Mutating a nanobody against a DUF3298 domain-containing protein

The target is a DUF3298 domain-containing protein from Flavobacteriales.

Target sequence: MKKIILILSVISTLVLSCNKTGSMQETDAEKTTKTTAEPQPFTVDSLSVNDSTKINPKITVAFKSKILIFPTLKDKPLLDSIYSIENIRLDHYDSKSLLSALKKKQENYFKENKEVANDIPMDYEQTWSENSDMKVFSQENDLLTIKYTGDGFTGGAHGYYYEYYKVFDLKNKKTMQLADVLVAPESDIWKRALWDNFIKNDSGKGQAEMLLVKEISPNDNFYFDRNNLYFLYNQYEIAAYAAGPILIKIPISDVKVMLKPEFKERMGIK

Starting nanobody, numbered sequentially along the chain: QVQLQESGGGLVQAGGSLRLSCAASGSTSGIRGMGWYRQAPGKQREFVAISYGVVTEYAGSVKGRFTISRDNAKNTVYLQMNSLEPEDTAVYYCNVIKLTSEYWGQGTQVTVSA

Modelled complex:
Amino acid sequence: MKKIILILSVISTLVLSCNKTGSMQETDAEKTTKTTAEPQPFTVDSLSVNDSTKINPKITVAFKSKILIFPTLKDKPLLDSIYSIENIRLDHYDSKSLLSALKKKQENYFKENKEVANDIPMDYEQTWSENSDMKVFSQENDLLTIKYTGDGFTGGAHGYYYEYYKVFDLKNKKTMQLADVLVAPESDIWKRALWDNFIKNDSGKGQAEMLLVKEISPNDNFYFDRNNLYFLYNQYEIAAYAAGPILIKIPISDVKVMLKPEFKERMGIK
Amino acid sequence: QVQLQESGGGLVQAGGSLRLSCAASGSTSGIRGMGWYRQAPGKQREFVAISYGVVTEYAGSVKGRFTISRDNAKNTVYLQMNSLEPEDTAVYYCNVIKLTSEYWGQGTQVTVSA
Repeated sequence: MKKIILILSVISTLVLSCNKTGSMQETDAEKTTKTTAEPQPFTVDSLSVNDSTKINPKITVAFKSKILIFPTLKDKPLLDSIYSIENIRLDHYDSKSLLSALKKKQENYFKENKEVANDIPMDYEQTWSENSDMKVFSQENDLLTIKYTGDGFTGGAHGYYYEYYKVFDLKNKKTMQLADVLVAPESDIWKRALWDNFIKNDSGKGQAEMLLVKEISPNDNFYFDRNNLYFLYNQYEIAAYAAGPILIKIPISDVKVMLKPEFKERMGIK
Repeated sequence: QVQLQESGGGLVQAGGSLRLSCAASGSTSGIRGMGWYRQAPGKQREFVAISYGVVTEYAGSVKGRFTISRDNAKNTVYLQMNSLEPEDTAVYYCNVIKLTSEYWGQGTQVTVSA
């Protein structure tokens, strides 16, 4: 059974230019010539696939995935970056092409696991699954943060889990990199900030005893707001699997002199 | 999208050594981790070792005896198994972790005789 869920979410504020006639709820304000154009409405839609199939008498495989659609984004390098975590690369990122790509991923998942399942003796029923989700995490100052999550289980001792963040600069049409935010990202100053804040944040969690590294460097799995930088380390990146994902929060007030001036200006950080 | 080819299994006497190899091919860009699991008859598949970036982790039962290593240029992971015991008898599976997906090899048999 295949389930295709097309969810249209339109967050739009339509500035209507009406010839004087909307006396009830519409203003007669017409769009006048401005020296600074208003941004076009940014809209986000989504697509889902959710299906499962029995690949032999003991094993059911399930594949669920939700991806976003950005109807007003046209910059291909930016869109390539947005979908790269999903292993989707297209000439055009319209709904039809994205759905086709997602269905192909699902079909490949079923095919590959059928091959694996034929070689594994099983004495009990189980479900193998892959789930993924793509969400708008935040949007401020023309910076779009997308959260990518997923998990799966394909007969191993334990499943897997991931959580990724990417920050997209819609104004300058680029994916934000560490060097756009941090002065000297490779510096020992950042390693010390990450280490100290990890230890501070770990009080009572027990993740520190499961570290497998002696220093922590900035990774490319980061996001921010006006108050904090956030670095997320997935399982195995810096610690044993049992520690789970590790989120390190660094107050901007602690590192302000080590932030790029352009970043501070963009975020209104004094 | 990723194809995995394991090799190096076989029969060995207790106390002996084997070296397993697993080469990844196909869509190999974005591989984050490579590792080994094993499954003995009648048991669940269990974790053995993983190499993930600069991190390595071992199951407690093999720590000190097994060593994982990688050749990133060849997209190949190795498992050096020393001081083998009969309890290490299992099918050994290569595992590859990409950013959002996980792949498994077909397995290679390791048999450790007393």

All structures and binding effects described here are computed predictions, not laboratory measurements.

Problem. Binder Val55, in CDR2, packs against target Leu212, Tyr236 and Ile238, while neighbouring Thr56 grazes Leu212. Does Val55Arg+Thr56Phe damage the interface?

Solution. Yes, predicted binding suffers, and the complex cannot be modelled confidently. A long, charged arginine may fit poorly against this hydrophobic patch, though the phenylalanine could also be responsible. The starting sequence remains the working design.

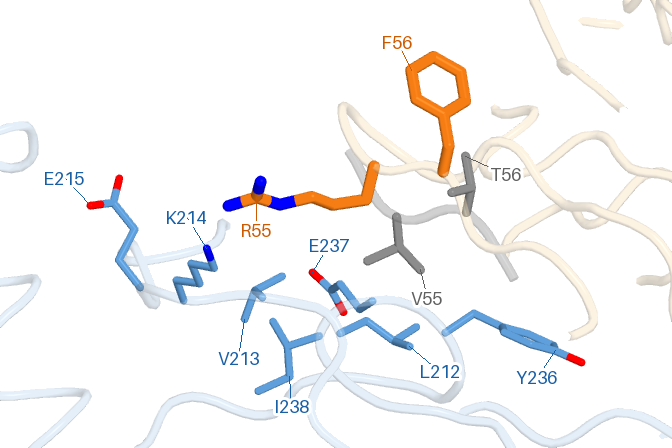
Val55Arg+Thr56Phe near target Leu212, Tyr236 and Ile238, with old side chains gray, new ones orange and target residues blue. The close-ups each come from a single predicted structure, whose polar contacts are dashed; a bond that most other predictions lack is treated as absent in the text.

Problem. In CDR3, binder Leu99 rests on target Ile85 and Tyr164. Gain, loss or no change from Leu99Phe?

Solution. A predicted loss, with no reliable pose. Both side chains are hydrophobic, so the rigid ring's shape may be the difficulty in this setting. Leucine stays.

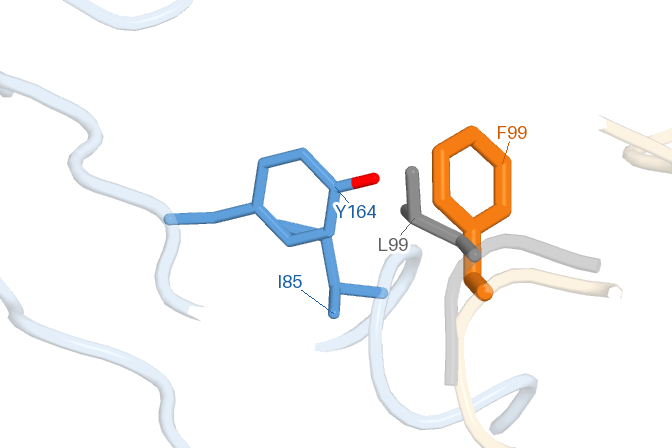
Leu99Phe beside target Ile85 and Tyr164.

Problem. Binder Ile50, in CDR2, packs against target Tyr236. Does Ile50Val give the target a stronger partner than the working design?

Solution. No, an equivalent one is predicted, although the pose is uncertain. Removing one carbon seems to cost little, but valine is not adopted.

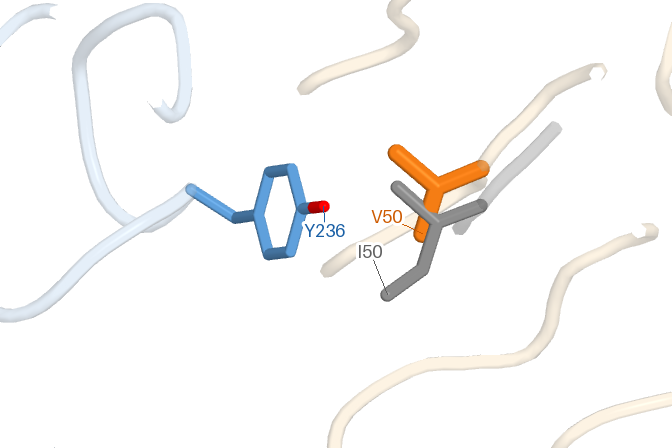
Ile50Val beside target Tyr236.

Problem. In CDR3, binder Thr100 hydrogen-bonds to the backbone of target Ile85 and packs against Ile85 and Tyr162. Binder Tyr103 only brushes target Glu112. If the working design acquires Thr100His+Tyr103Phe, which way does binding move?

Solution. Downward, the model predicts, and it finds no dependable arrangement. Histidine may be too bulky for threonine's place, but the two mutations cannot be judged separately. Both are dropped.

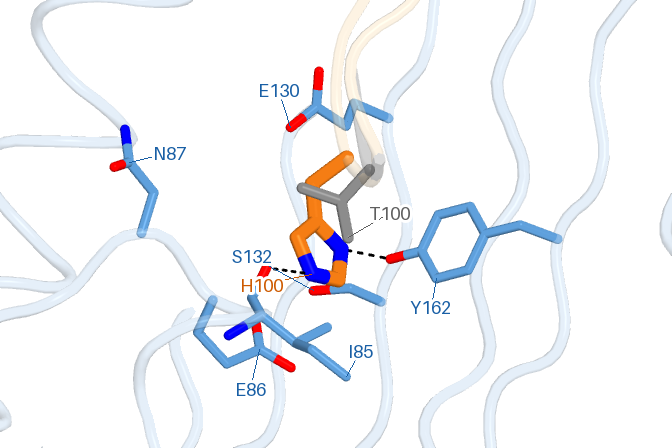
Thr100His with target Ile85, Asn87 and Tyr162.

Problem. Binder Glu57, in CDR2, touches target Leu212 and Ala240 and hydrogen-bonds to the backbone of Tyr241. Binder Leu99 sits against target Ile85 and Tyr164. Does Glu57Asp+Leu99Phe harm the interface?

Solution. No, predicted binding holds. Asp57 keeps only target Leu212, Phe99 keeps only Tyr164, and binder Tyr37 leaves target Ala157. Since Leu99Phe alone is unfavorable, aspartate may compensate, though the contacts do not show how. The working design is unchanged.

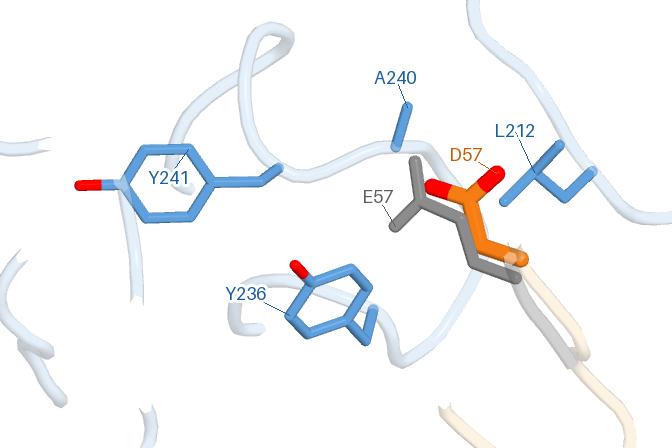
Glu57Asp with target Leu212, Tyr236, Ala240 and Tyr241.

Problem. Binder Thr56 lies at the edge of target Leu212, and Glu57 reaches target Leu212, Ala240 and the Tyr241 backbone. Gain, loss or no change from Thr56Arg+Glu57Asn?

Solution. The prediction is a loss, with the binder's placement unresolved. The pair removes a negative charge and adds a positive one, which may not suit this part of CDR2. Neither is kept.

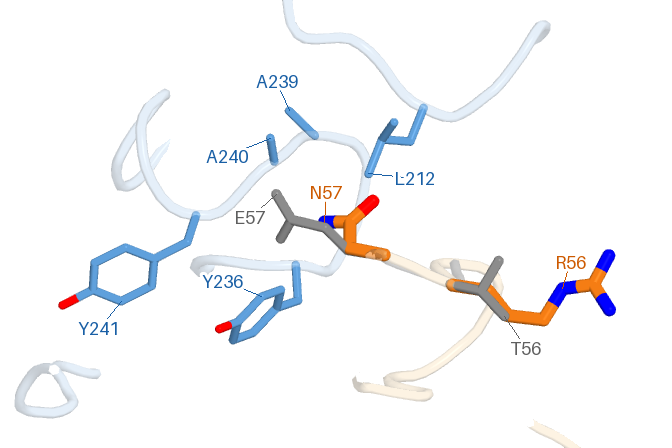
Thr56Arg+Glu57Asn laid onto the earlier pose, near target Leu212, Ala240 and Tyr241.

Problem. Binder Tyr52, in CDR2, lies against target Tyr236 and Glu237. Does Tyr52Phe make a stronger partner?

Solution. No, a comparable one is expected. Phe52 keeps both contacts, suggesting that the hydroxyl is dispensable. Elsewhere, binder Arg32 gains a hydrogen bond to target Tyr164 and a salt bridge with Glu237, while binder Thr100 loses its bond to target Ile85. Tyrosine stays.

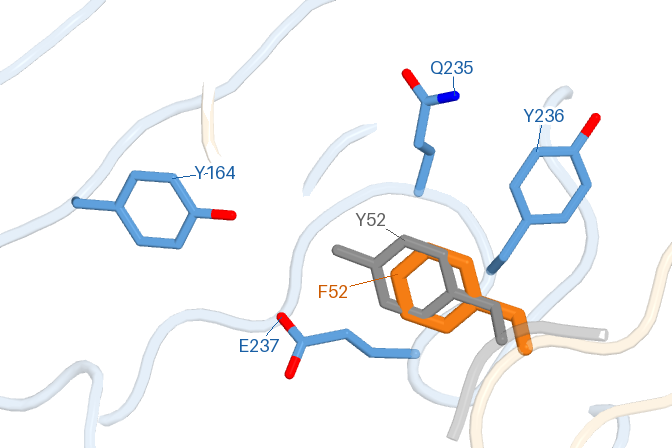
Tyr52Phe beside target Tyr236 and Glu237.

Problem. Binder Ile97, in CDR3, has no steady contact with the target. In which direction would Ile97Arg move binding?

Solution. Sharply upward, by prediction. Arg97 packs against target Tyr160, plausibly because its long chain and flat, charged tip can reach and complement an aromatic ring. Binder Thr100 trades its contacts with target Ile85 for a backbone hydrogen bond to Tyr160. Binder Leu99 adds target Tyr162, binder Glu57 adds target Tyr236, and binder Arg45 stops packing on target Gly156. The benefit may therefore come partly from a resettled interface. Ile97Arg enters the working design.

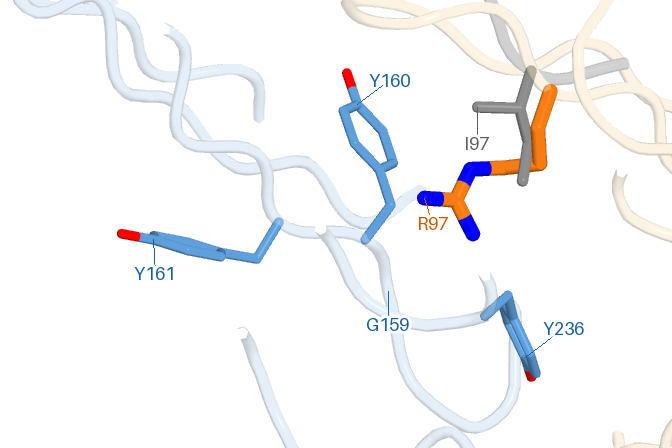
Ile97Arg with target Gly159, Tyr160, Tyr161 and Tyr236.

Problem. Binder Arg32, in CDR1, skims target Tyr164, and Val55 packs against target Leu212, Tyr236 and Ile238. Does Arg32Gln+Val55Pro damage the interface?

Solution. Yes, predicted binding suffers badly, and no trustworthy pose emerges. Proline restricts the backbone and removes an amide hydrogen, so it may distort CDR2, though glutamine's share is unknown. Both are discarded.

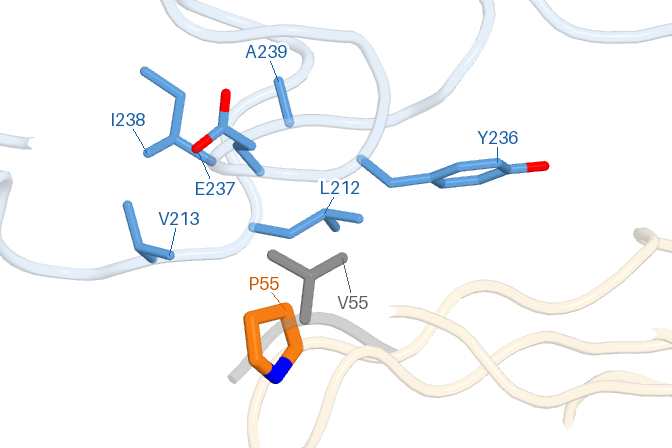
Val55Pro laid onto the earlier pose, near target Leu212, Tyr236 and Ile238.

Problem. Binder Thr100 now makes a backbone hydrogen bond to target Tyr160 and packs against Tyr162. Gain, loss or no change from Thr100Asn?

Solution. A computed loss. Asn100 keeps both interactions and even adds a hydrogen bond to the backbone of target Ile85, so the contacts do not explain the result. Threonine's compact shape may matter more than an extra bond, and it is retained.

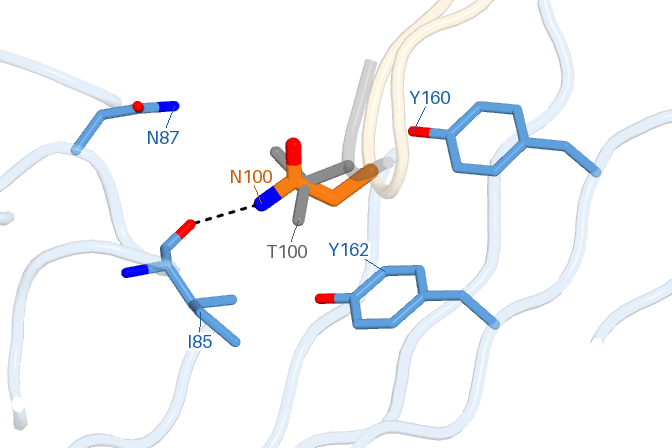
Thr100Asn with target Ile85, Asn87, Tyr160 and Tyr162.

Problem. Binder Val55 contacts target Leu212, Tyr236 and Ile238. Binder Glu57 touches target Tyr236 and Ala240 and bonds to the Tyr241 backbone. Does Val55Ala+Glu57Asp give the target a stronger partner?

Solution. Yes, a stronger one is predicted. Ala55 touches only target Leu212, while Asp57 packs against Leu212 and Tyr236 and lacks the Tyr241 bond. Shorter side chains may let CDR2 settle more comfortably, but neither mutation can take the credit alone. Both join Arg97 in the working design.

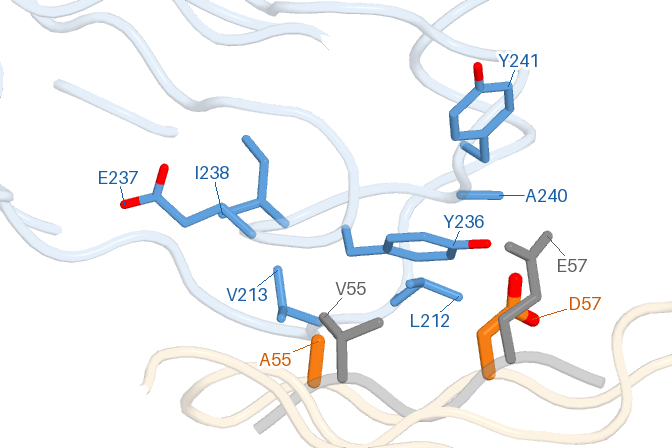
Val55Ala+Glu57Asp with target Leu212, Tyr236, Ile238, Ala240 and Tyr241.

Problem. Binder Ile50 meets target Tyr236, and Leu99 nestles against target Ile85, Tyr162 and Tyr164. Where would Ile50Leu+Leu99Tyr take binding?

Solution. Steeply downward in the prediction, with no convincing pose. Tyrosine is the likelier cause, given the result for phenylalanine alone at 99, but Ile50Leu may contribute. The pair is left behind.

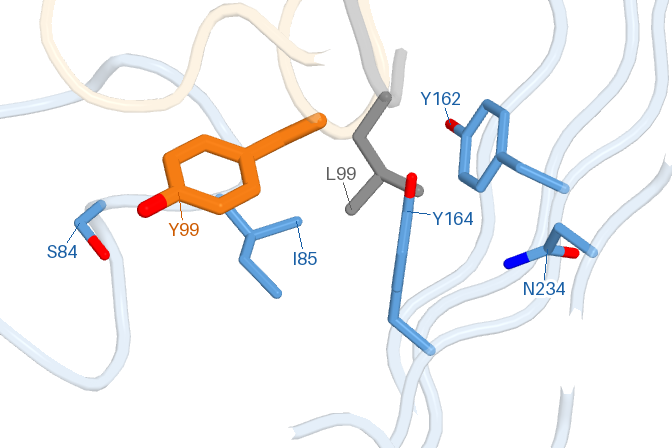
Leu99Tyr with target Ile85, Tyr162, Tyr164 and Asn234.

Problem. Binder Arg32 makes only glancing contact with target Tyr164 and Asp220. Does Arg32Ile hurt the interface?

Solution. No, binding is expected to hold. Ile32 has no steady target contact, and binder Trp104 loses a hydrogen bond to target Thr154. Position 32 appears peripheral, and arginine stays.

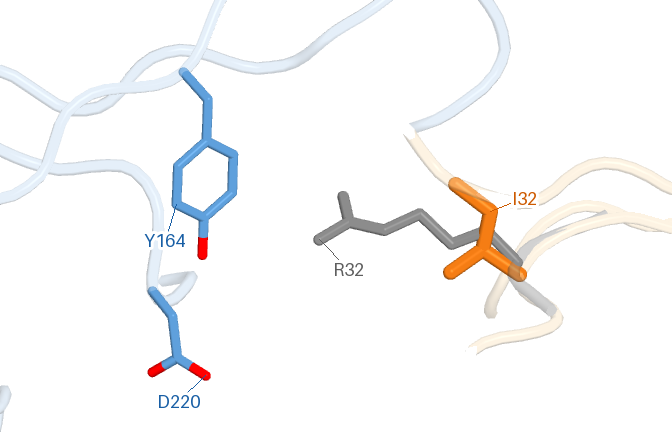
Arg32Ile near target Tyr164 and Asp220.

Problem. Binder Thr100 still packs against target Tyr162 and makes its backbone bond to Tyr160. Gain, loss or no change from Thr100Ile?

Solution. The model gives a loss. Ile100 preserves both interactions and adds packing against target Ile85 and Glu86, but binder Trp104 loses its bond to target Thr154. Isoleucine is branched like threonine, so its extra bulk or missing hydroxyl may be the cost. It is not kept.

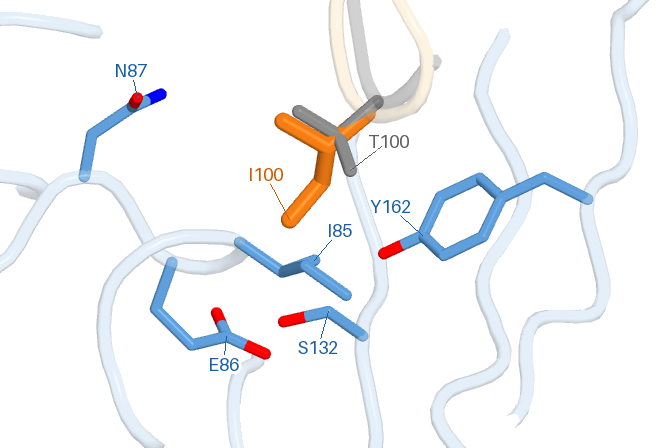
Thr100Ile with target Ile85, Glu86, Asn87 and Tyr162.

Problem. Beside binder Thr100, with its contacts to target Tyr160 and Tyr162, Ser101 lightly touches target Tyr160. Does Thr100Trp+Ser101Ile make a stronger partner?

Solution. No, a much weaker one is predicted, and its position on the target is uncertain. Two larger hydrophobic side chains may crowd CDR3 against the target's tyrosines, though their separate effects are unknown. The working design stands.

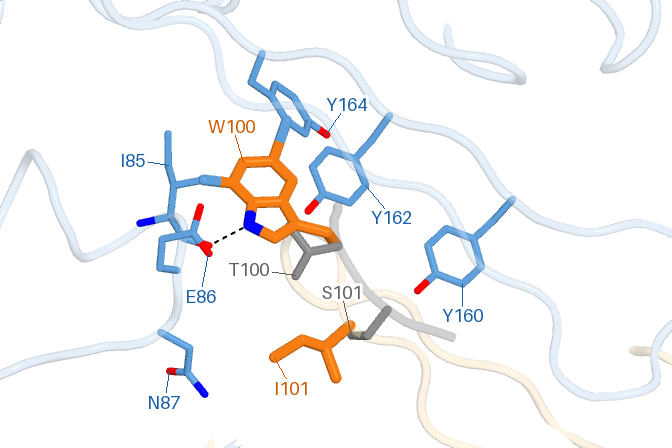
Thr100Trp+Ser101Ile with target Ile85, Tyr160, Tyr162 and Tyr164.

Problem. Binder Ile50 continues to rest on target Tyr236. Which way would Ile50Met move binding?

Solution. Probably nowhere, as the prediction stays flat. Met50 keeps the contact, while binder Tyr37 gains packing against target His158 and hydrogen bonds to His158 and Tyr236. These bring no clear benefit. Position 50 seems to tolerate several hydrophobic shapes, and isoleucine remains.

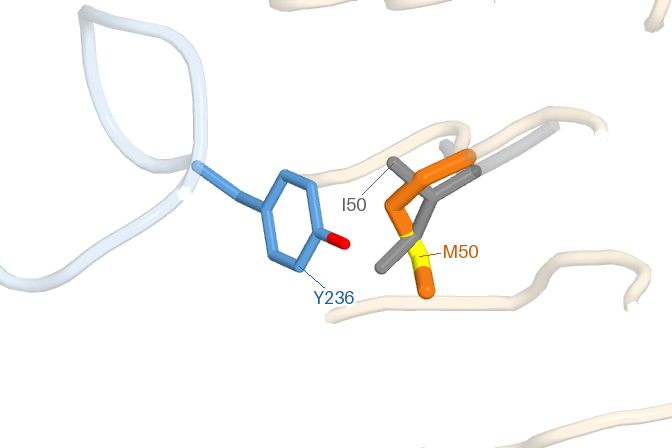
Ile50Met beside target Tyr236.

The best design overall carries Val55Ala+Glu57Asp+Ile97Arg. It is predicted to bind far better than the start, with a confidently modelled interface.

Final sequence: QVQLQESGGGLVQAGGSLRLSCAASGSTSGIRGMGWYRQAPGKQREFVAISYGVATDYAGSVKGRFTISRDNAKNTVYLQMNSLEPEDTAVYYCNVRKLTSEYWGQGTQVTVSA

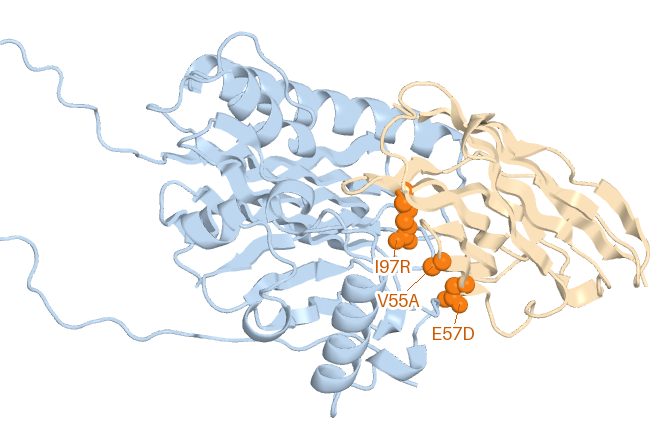
The final complex, with the target pale blue, the binder pale orange and side chains that differ from the start as orange spheres.

Against this target, the predictions favor a CDR3 fitted to target Tyr160, Tyr162 and Tyr164. Arginine at binder position 97 gives the largest predicted gain, although its packing against target Tyr160 is not among the final model's main contacts. Binder Leu99 supplies nonaromatic hydrophobic packing, and small, polar Thr100 fares better than every replacement tried.

In CDR2, the predictions favor the short pair Ala55 and Asp57 beside target Leu212, a hydrophobic residue at 50 against target Tyr236, and an aromatic ring at 52 against target Tyr236 and Glu237. Further support comes from binder Glu102 and Trp104 bonding to target Thr154, binder Tyr37 and Arg45 packing on target Ala157 and Gly156, and binder Gln1 and Gln44 bonding to target Glu112 and Tyr124, respectively.

The predictions discourage aromatic rings at binder position 99 and larger side chains at 100. They also caution against arginine or proline at 55 and bulky residues at 56, though these appear only in paired mutations. Added contacts alone do not guarantee better predicted binding.